# An antibody Fv against bacterial TsaE

A phenylalanine at the end of a helix marks this site on TsaE, the ATPase subunit of the bacterial tRNA threonylcarbamoyltransferase complex. Around it, greasy side chains alternate with polar and charged ones.

Target sequence: MIIKANLDNLDLVVNEFGDNGIYLLQGDLASGKTTLVNKIANKKLNQKAISPTFSVLNTYKNDTNTIYHYDIYQKGTKVFIENGLFENLFNDGLHLIEWADDDFIKILEQFALEYKIVKISTNNEGRLYEFS

Starting Fv: VH: DVQLQESGPSLVKPSQTLSLTCSVTGDFDPYDLWSWIRKFPGNRLEYMGFVFFLDVSEYNPSLKSRISITRDTSKNQYYLDLNSVTTEDTATYYCANLRKDYWGQGTLVTVSA VL: DIVLTQSPATLSVTPGNSVSLSCRASQSVNNRLHWYQQKSHESPRLLIKYATQLVSGIPSRFSGSGSGTDFTLSINSVETEDFGMYFCQQPKSIISTFGGGTKLEIK

This is the structural model for those sequences.
């Protein structure tokens, strides 16, 4: 499924995210991954998201929903596991992961954790969001 | 296509370290999870922990202070070390890959003076 | 820890009759509940995965139901080869847990 959107209609993309599940956000630097997470957190929790590039994990929650926002760019998959952060993926809630690599995907599959990939690319008219 | 076999002592004295080896034959997938599970005399099963690629291990919290699970990929083997055993550690020990439903035959280890 | 409580501890049945085995979780495991069989002198084997999915090669007289905290393994028309231990297992935790088991024996 492919959705074309910009900032004015990004809710079309946000509405495809459930309240639970693991989503791998793929795209080049500045592709809009963190912008999408911020929109999701605003829509679902009325909260703002900030980049977890240096913190690795930010958690946002209200009385009913939890969003776990991960960025493994700086530390990589091995450090993510060694720091015990992989255990968070077994918690109920919405897991949004920026910069997951092939090793990360292999680990998800070993634990039979279902996931979806959202590829974000840009063109002349906005961004393309490919859910797979 | 993959076979697992436990080996090690059948009798261990209290306070010693229990050391077991799991030998894997057939295709050894480096991305698999390789677990140790034990069955007590009362037919209760306990998941002890695992090791997988990147040499990362996770352990049952009840055992974490005295357990180590490691691997040697050059030999297609992985290992259980359980320190400071007591008679309560008497059990049949299995090596297993639960996702693929591979189990060893099991080895009975008795802890007795 | 997620505690799995199986009941009954022992179930006596005449071959040909049907039985149901219960597994109750101390907190929701959604559908992440597996059922294993272990016959005397054998290693465990997987029967049902994800509460309801029959594993390839397992006879169709086995079925699973439930979600959340209450789960049932059903054996329609028990055969003599079905006697042994039955365990539920939850893989929702990174370190999974097993139920205490139900012994299925001949009446």
């Amino acid at each position: 499924m492919i959705i074309k959107a910009n900032l004015d209609n990004l809710d079309l993309v946000v509405n495809e995210f459930g309240d639970n599940g693991i989503y791998l956000l793929q795209g080049d630097l500045a592709s809009g991954k963190t912008t999408l997470v911020n929109k999701i957190a605003n829509k679902k929790l009325n909260q703002k998201a900030i980049s977890p590039t240096f913190s690795v994990l930010n958690t946002y929650k209200n009385d009913t929903n939890t969003i776990y926002h991960y960025d493994i760019y700086q530390k990589g998959t091995k450090v993510f596991i060694e720091n015990g952060l992989f255990e968070n993926l077994f918690n109920d809630g919405l897991h949004l992961i920026e910069w997951a690599d092939d090793d990360f995907i292999k680990i998800l599959e070993q634990f039979a954790l279902e996931y979806k990939i959202v590829k974000i690319s840009t063109n002349n008219e906005g961004r393309l969001y490919e859910f797979s | 296509d993959v076979q697992l076999q436990e080996s090690g002592p059948s009798l261990v004295k209290p306070s010693q370290t229990l050391s077991l080896t799991c030998s894997v034959t057939g295709d050894f997938d480096p991305y698999d999870l390789w677990s140790w599970i034990r069955k007590f005399p009362g037919n209760r099963l306990e998941y002890m922990g695992f090791v997988f690629f990147l040499d990362v291990s996770e352990y049952n919290p009840s055992l974490k202070s005295r357990i180590s699970i490691t691997r040697d990929t050059s030999k297609n083997q992985y290992y259980l070390d359980l320190n400071s055993v007591t008679t309560e550690d008497t059990a049949t020990y299995y090596c297993a890959n639960l996702r693929k439903d591979y189990w060893g035959q099991g080895t009975l280890v008795t802890v007795s003076a | 820890d997620i505690v799995l409580t199986q009941s009954p501890a022992t179930l006596s049945v005449t071959p040909g009759n049907s039985v149901s085995l219960s597994c109750r979780a101390s907190q929701s495991v959604n559908n992440r509940l597996h059922w294993y069989q272990q016959k005397s002198h054998e290693s465990p084997r997987l029967l049902i995965k994800y509460a309801t999915q029959l594993v390839s090669g397992i006879p169709s007289r086995f079925s699973g139901s439930g979600s959340g905290t209450d789960f049932t393994l059903s054996i329609n028309s028990v055969e003599t080869e079905d006697f042994g231990m039955y365990f539920c297992q939850q893989p929702k935790s990174i370190i999974s847990t097993f139920g205490g088991g139900t012994k299925l024996e001949i009446k």

Binder residues carry H: or L: for the heavy or light chain, and target residues have no prefix. Numbering runs sequentially along each chain rather than by an antibody scheme. Every structure and binding effect here is computed, not measured.

Initially, that phenylalanine, F111, meets H:L33, H:F50 and L:I94. CDR-H2 covers I81 and I107, while L:R32 hydrogen-bonds to the backbone of F111 and A112. Each round edits the reference, meaning the best design so far.

## The surroundings of F90 and Q110

Round 1 is H:V56Y/L:K92R/L:I94F. H:V56 rests on I81, L:K92 grazes F90 and D92, and L:I94 lies against E87 and F111. The variant is predicted to grip the target about as firmly as the reference, which stays. H:Y56 still meets I81, L:F94 adds F90, and L:R92 forms a salt bridge with D92 and a hydrogen bond to the F90 backbone. These additions may be too exposed to water to pay off.

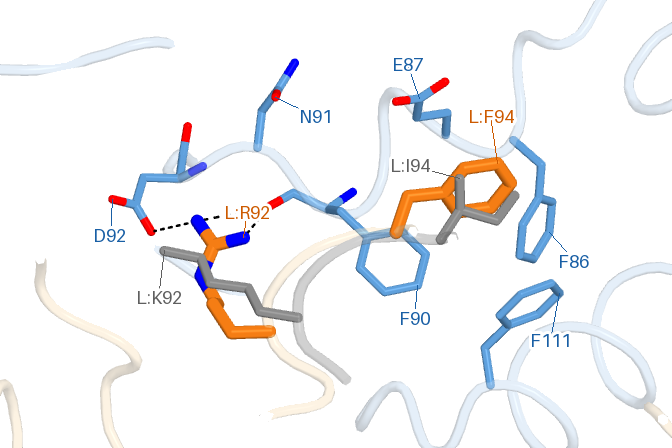
L:I94F and L:K92R near E87, F90, D92 and F111, with old side chains gray, new ones orange and target residues blue. Dashes in these pictures mark polar contacts in a single prediction; only those that persist from model to model count as bonds in the text.

Round 2 is H:L33I/H:R99D. H:L33 touches Q110 and F111, and H:R99 touches Q110. The modelled interaction benefits, and this variant becomes the reference. Both positions keep their partners, but the Fv settles differently. H:D29 pairs with K106, H:Y31 moves from K106 to I107, and H:F52 reaches F111, while H:L54 loses its backbone hydrogen bond to K78. Better seating of the aromatic rings could explain the gain, though neither edit can be credited alone.

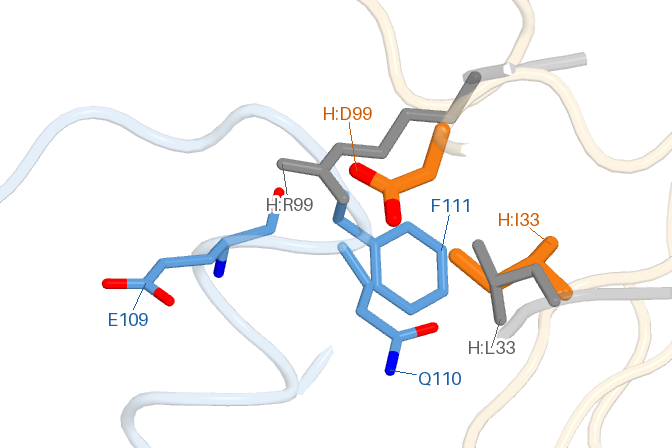
H:L33I and H:R99D beside E109, Q110 and F111.

Round 3 is H:Y31M/H:D99N/L:I94V. H:Y31 hydrogen-bonds to D103 and leans on I107, H:D99 touches Q110, and L:I94 now sits against E87 and F90. The edits do essentially nothing to predicted binding and are not kept. H:M31 gives up the hydrogen bond but spans D103, K106 and I107, and the other edited positions retain their partners. Methionine's long nonpolar chain may substitute for the ring.

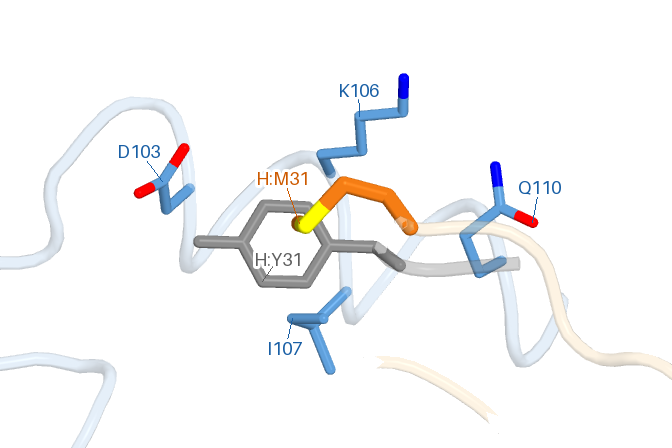
H:Y31M among D103, K106, I107 and Q110.

Round 4 is H:F53L/L:I94L. H:F53 lies over K78 and I81, and L:I94 meets E87 and F90. The variant's computed affinity sinks below the reference. L:L94 keeps the same neighbours, whereas H:L53 only brushes I81. Thinner coverage of that helix is a plausible cause, although the edits are not separated.

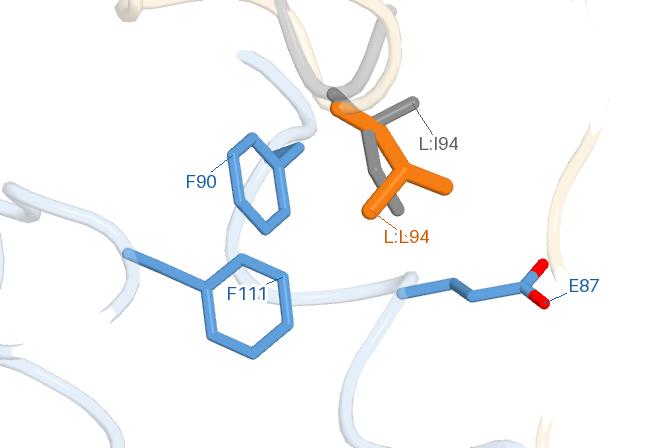
L:I94L next to E87, F90 and F111.

Round 5 is H:D99K/L:I94L, replacing an acid against Q110 and the isoleucine against E87 and F90. In this binder, the pair is not expected to alter binding, so the reference holds. H:K99 hydrogen-bonds to the E109 backbone and L:L94 extends to F86 and F111, but the H:D29 salt bridge disappears. With lysine and asparagine both accommodated, a negative charge at position 99 looks unnecessary. The tolerated L:I94L also shifts suspicion for round 4 toward H:F53L.

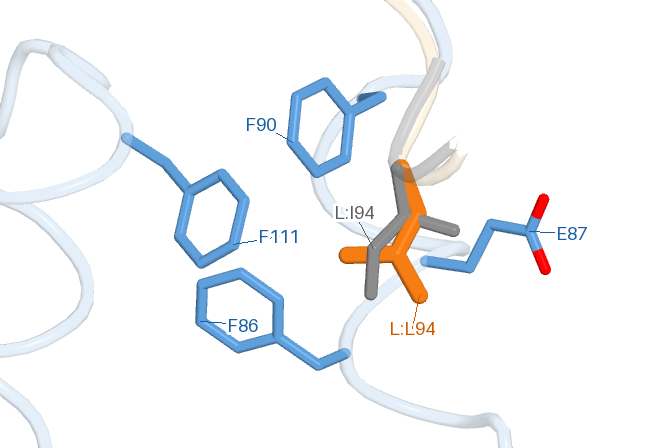
L:I94L near F86, E87, F90 and F111, with the old binder superposed on the new pose.

## The surface around I81 and I107

Round 6 is H:F52W/H:F53I/L:S93Q. H:F52 bridges I81, I107 and F111, H:F53 covers K78 and I81, and L:S93 skims F90. The resulting binder is predicted to grip less firmly than the reference. H:W52 adds F86, H:I53 loses K78, and L:Q93 remains peripheral. Across the site, L:R32 lets go of L113 and E114. The reshaped CDR-H2 may fit less well, despite the larger ring's reach.

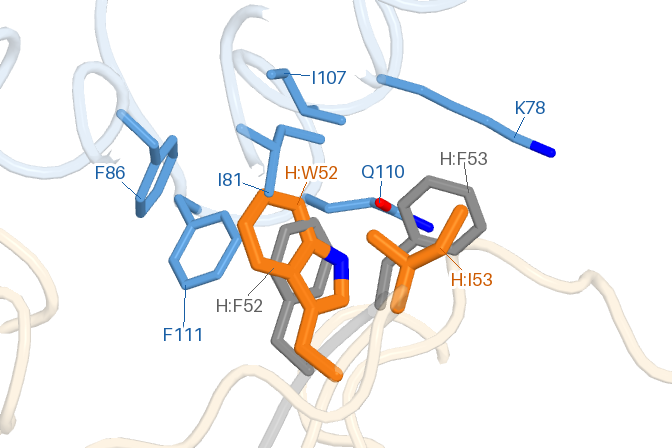
H:F52W and H:F53I facing K78, I81, F86, I107 and F111.

Round 7 is H:D32N/H:F50P/H:D99N. H:D32 grazes Q110, H:F50 contacts F111, and H:D99 rests against Q110. The computed interaction is essentially unaffected, and the edits are dropped. The Fv repositions, with neither H:N32 nor H:P50 in lasting contact, while H:N99 hydrogen-bonds to the side chain and backbone of Q110. Either those bonds offset the lost ring or H:F50 contributes little.

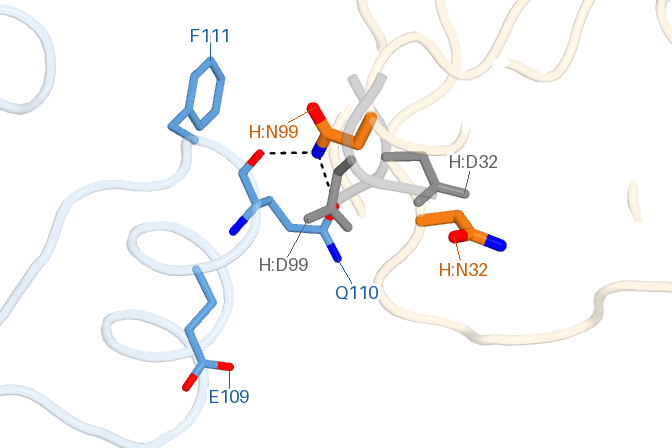
H:D99N and H:D32N near E109, Q110 and F111.

Round 8 is H:F52D/H:L54V. H:F52 spans I81, I107 and F111, and H:L54 lies along K78 and E82. The edits sharply reduce predicted binding. The variant cannot be placed reliably on the target, so its contacts are unknown. A carboxylate among nonpolar side chains would shed water without finding a partner, which makes H:F52D a suspect, though the shorter valine may contribute.

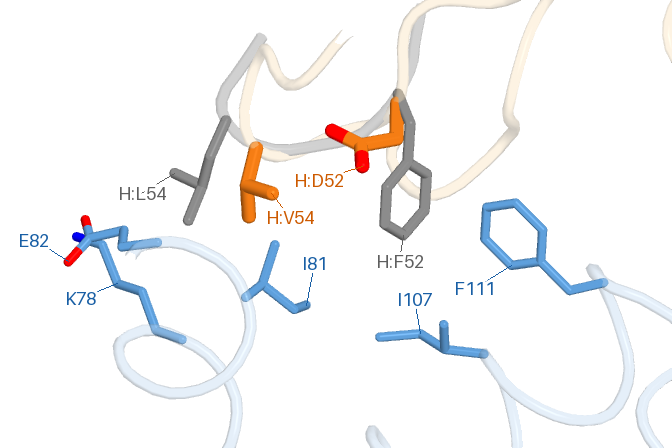
H:L54V and H:F52D near K78, I81, E82, I107 and F111, with the variant overlaid on the earlier pose.

Round 9 is H:Y31D/H:F53L, removing the ring against D103 and I107 and the ring against K78 and I81. Predicted affinity probably stays level with the reference, which is retained. In a rearranged pose, H:L53 takes over D103, K106 and I107, H:D31 makes a backbone hydrogen bond to Q110, and H:L54 makes one to K78. The leucine seems to compensate by occupying the surface that tyrosine vacates.

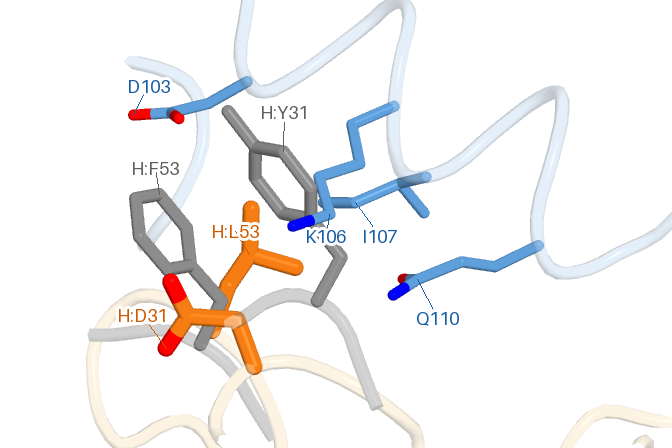
H:F53L and H:Y31D by D103, K106, I107 and Q110, with the old binder aligned to the new pose.

Round 10 is H:D29Q/H:L54D. H:D29 forms the salt bridge with K106, and H:L54 contacts K78 and E82. In this binder, the pair greatly reduces computed binding, and no dependable pose emerges. The bridge was lost at no net cost in rounds 5 and 7, so H:L54D is the likelier cause. It replaces a nonpolar contact with an acid close to E82.

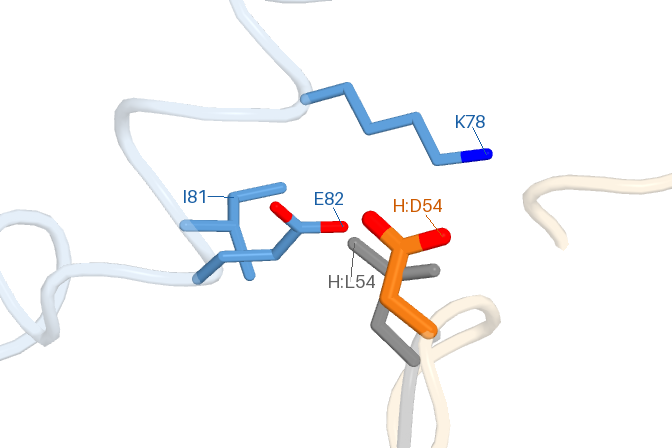
H:L54D beside K78, I81 and E82.

## From K106 to the E114 loop

Round 11 is H:D29G/H:D32G/L:Y50L. H:D29 pairs with K106, H:D32 lightly touches Q110, and L:Y50 rests on A112. This yields a binder predicted to grip more firmly, and it becomes the reference. H:G29 leaves the target, H:G32 stays marginal, and H:Y31 regains K106. L:L50 contacts E114, L:N31 hydrogen-bonds to it, and L:R32 trades a backbone bond with L113 for one with F111. Shedding acids near an acid-rich target may help, as may the refitted light chain, but the contributions are not isolated.

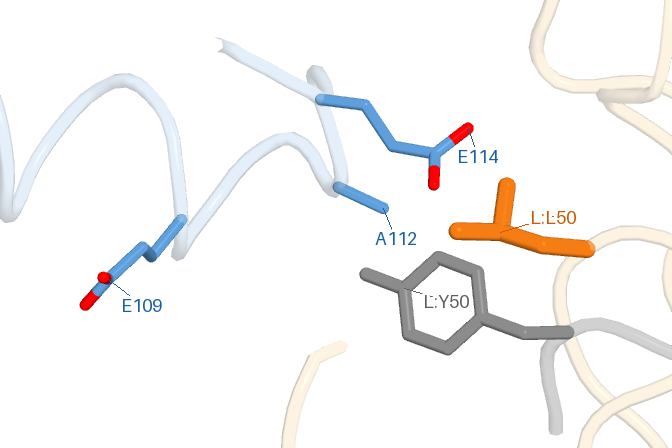
L:Y50L near E109, A112 and E114.

Round 12 is H:F53L/L:P91S. H:F53 now rests on I81, and L:P91 just reaches F90. The modelled interaction suffers badly. H:L53 moves to I107 and L:S91 remains marginal, while L:N31 and L:L50 both lose E114. Proline may help hold the light-chain loops in shape, although this round cannot distinguish that from losing the phenylalanine.

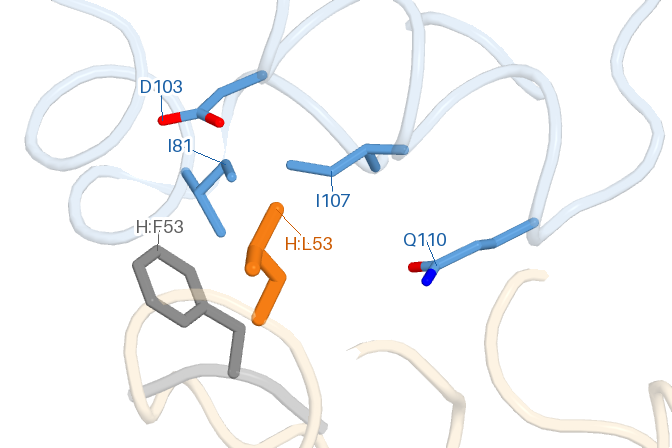
H:F53L among I81, D103, I107 and Q110.

Round 13 is H:G32H/H:D99K/L:I94L. H:G32 and H:D99 border Q110, the glycine only loosely, and L:I94 meets E87 and F90. The variant reduces predicted binding relative to the reference. H:H32 hydrogen-bonds to Q110, H:K99 bonds to the E109 backbone, and L:L94 keeps its partners, but L:L50 slips off E114. The last two edits were neutral together on the earlier reference, which tentatively implicates histidine despite its new bond.

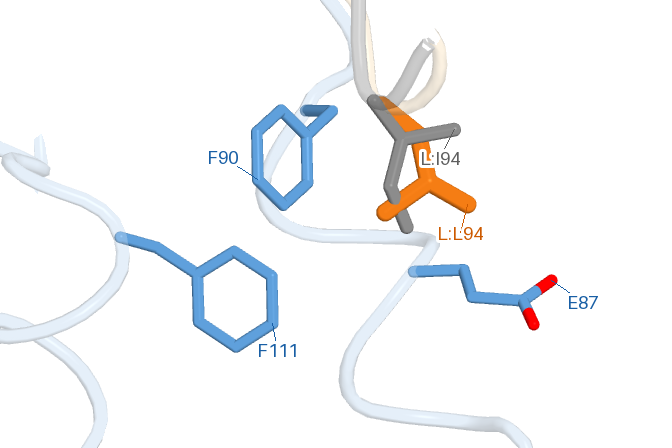
L:I94L against E87, F90 and F111.

## CDR-H1 and CDR-H2 along the D103 helix

Round 14 is H:Y31D/H:F53L/L:I94L. H:Y31 hydrogen-bonds to D103 and covers K106 and I107, H:F53 touches I81, and L:I94 touches E87 and F90. Computed affinity sinks far below the reference. The pose changes: H:D31 pairs with K106, H:L53 moves onto the D103 helix, and L:L94 shifts toward F86 and F111. H:L54 leaves I81 and E82. The same heavy-chain pair was neutral in round 9, so its compensation apparently depends on the surrounding sequence.

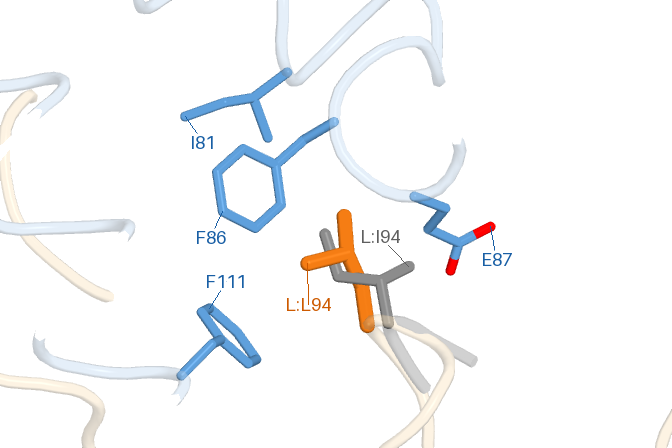
L:I94L near I81, F86, E87 and F111, with the old binder fitted to the new pose.

Round 15 is H:Y31Q/H:F52Y/L:L50N. H:Y31 covers D103, K106 and I107, H:F52 links I81 with F111, and L:L50 touches E114. In this binder, the edits are predicted to reduce binding severely. H:Q31 offers only a backbone hydrogen bond to Q110, and L:N50 loses steady contact. H:Y52 keeps its partners and also bonds to Q110. The polar gains seem a poor exchange for the lost packing.

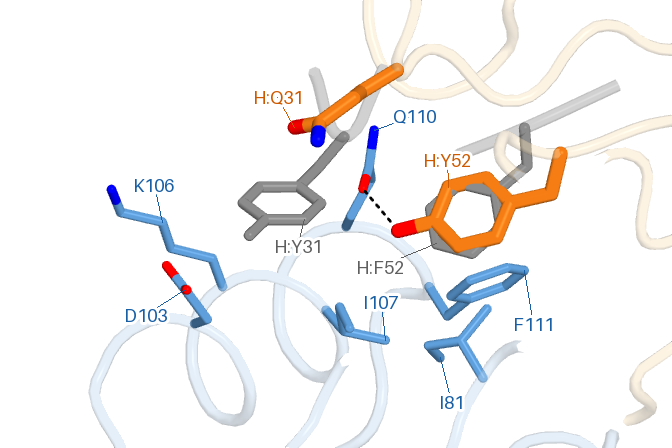
H:F52Y and H:Y31Q around I81, D103, K106, I107, Q110 and F111.

Round 16 is H:Y31D/H:D99K, replacing the tyrosine across D103, K106 and I107 and the acid beside Q110. The binder is expected to grip far less firmly than the reference. H:D31 forms a salt bridge with K106, and H:K99 bonds to the E109 backbone. Meanwhile H:F52 loses F111, and H:F53 and H:L54 leave I81. As in round 14, the salt bridge appears unable to replace tyrosine's broad contact on this reference.

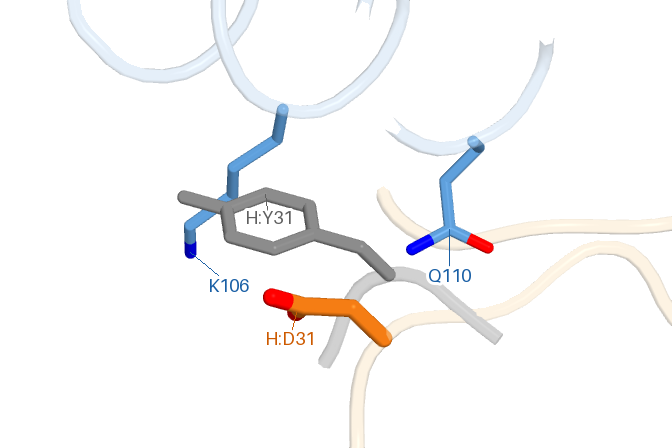
H:Y31D beside K106 and Q110, with the old binder superposed on the new pose.

Round 17 is H:G32H/H:F53L. H:G32 skirts Q110, and H:F53 rests on I81. The predicted interaction suffers. Both replacements keep the same partners, so the contacts do not explain the decline. Each edit has appeared in other weakened variants, and either could be responsible.

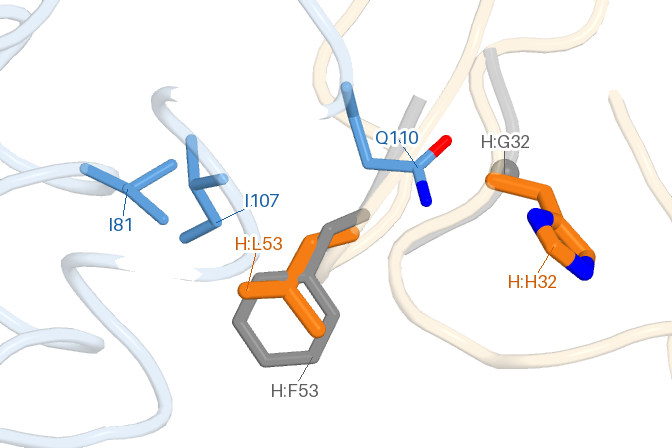
H:F53L and H:G32H near I81, I107 and Q110.

## The whole interface

The best design is the round 11 variant, carrying H:D29G/H:D32G/H:L33I/H:R99D/L:Y50L. It is predicted to bind far better than the starting Fv, with moderate confidence in the modelled interface.

Final Fv: VH: DVQLQESGPSLVKPSQTLSLTCSVTGDFGPYGIWSWIRKFPGNRLEYMGFVFFLDVSEYNPSLKSRISITRDTSKNQYYLDLNSVTTEDTATYYCANLDKDYWGQGTLVTVSA VL: DIVLTQSPATLSVTPGNSVSLSCRASQSVNNRLHWYQQKSHESPRLLIKLATQLVSGIPSRFSGSGSGTDFTLSINSVETEDFGMYFCQQPKSIISTFGGGTKLEIK

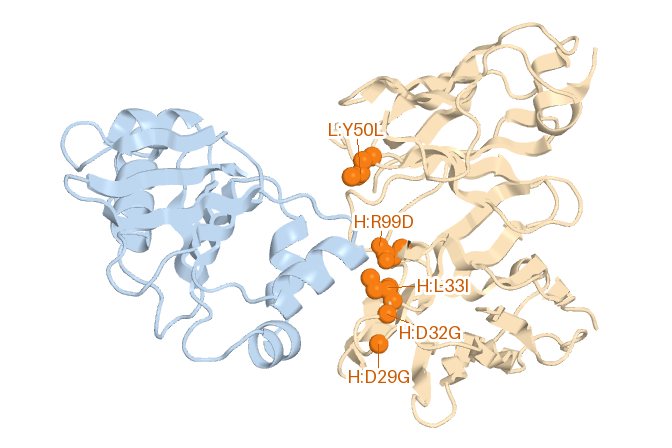
The final complex, with the target pale blue, the binder pale orange and side chains that differ from the start as orange spheres.

The predictions favor nonpolar coverage of I81, I107 and F111. That means phenylalanine at H:52 and preferably H:53, leucine at H:54, and isoleucine at H:33. H:31 suits tyrosine, which lies across K106 and I107 while bonding to D103, although methionine is tolerated in one combination.

On the light chain, the favored arrangement has L:R32 bonding to the backbone of F111 and A112, L:N31 and L:L50 engaging E114, and proline retained at L:91. Glycine suits H:29 and H:32. H:99 appears flexible about charge, and L:94 can accommodate several hydrophobic side chains.

The predictions argue against acids at H:52 or H:54, histidine at H:32 and, in the final design, aspartate or glutamine at H:31, though all were tested alongside other edits. Above all, they discourage trading broad packing for an extra hydrogen bond or salt bridge.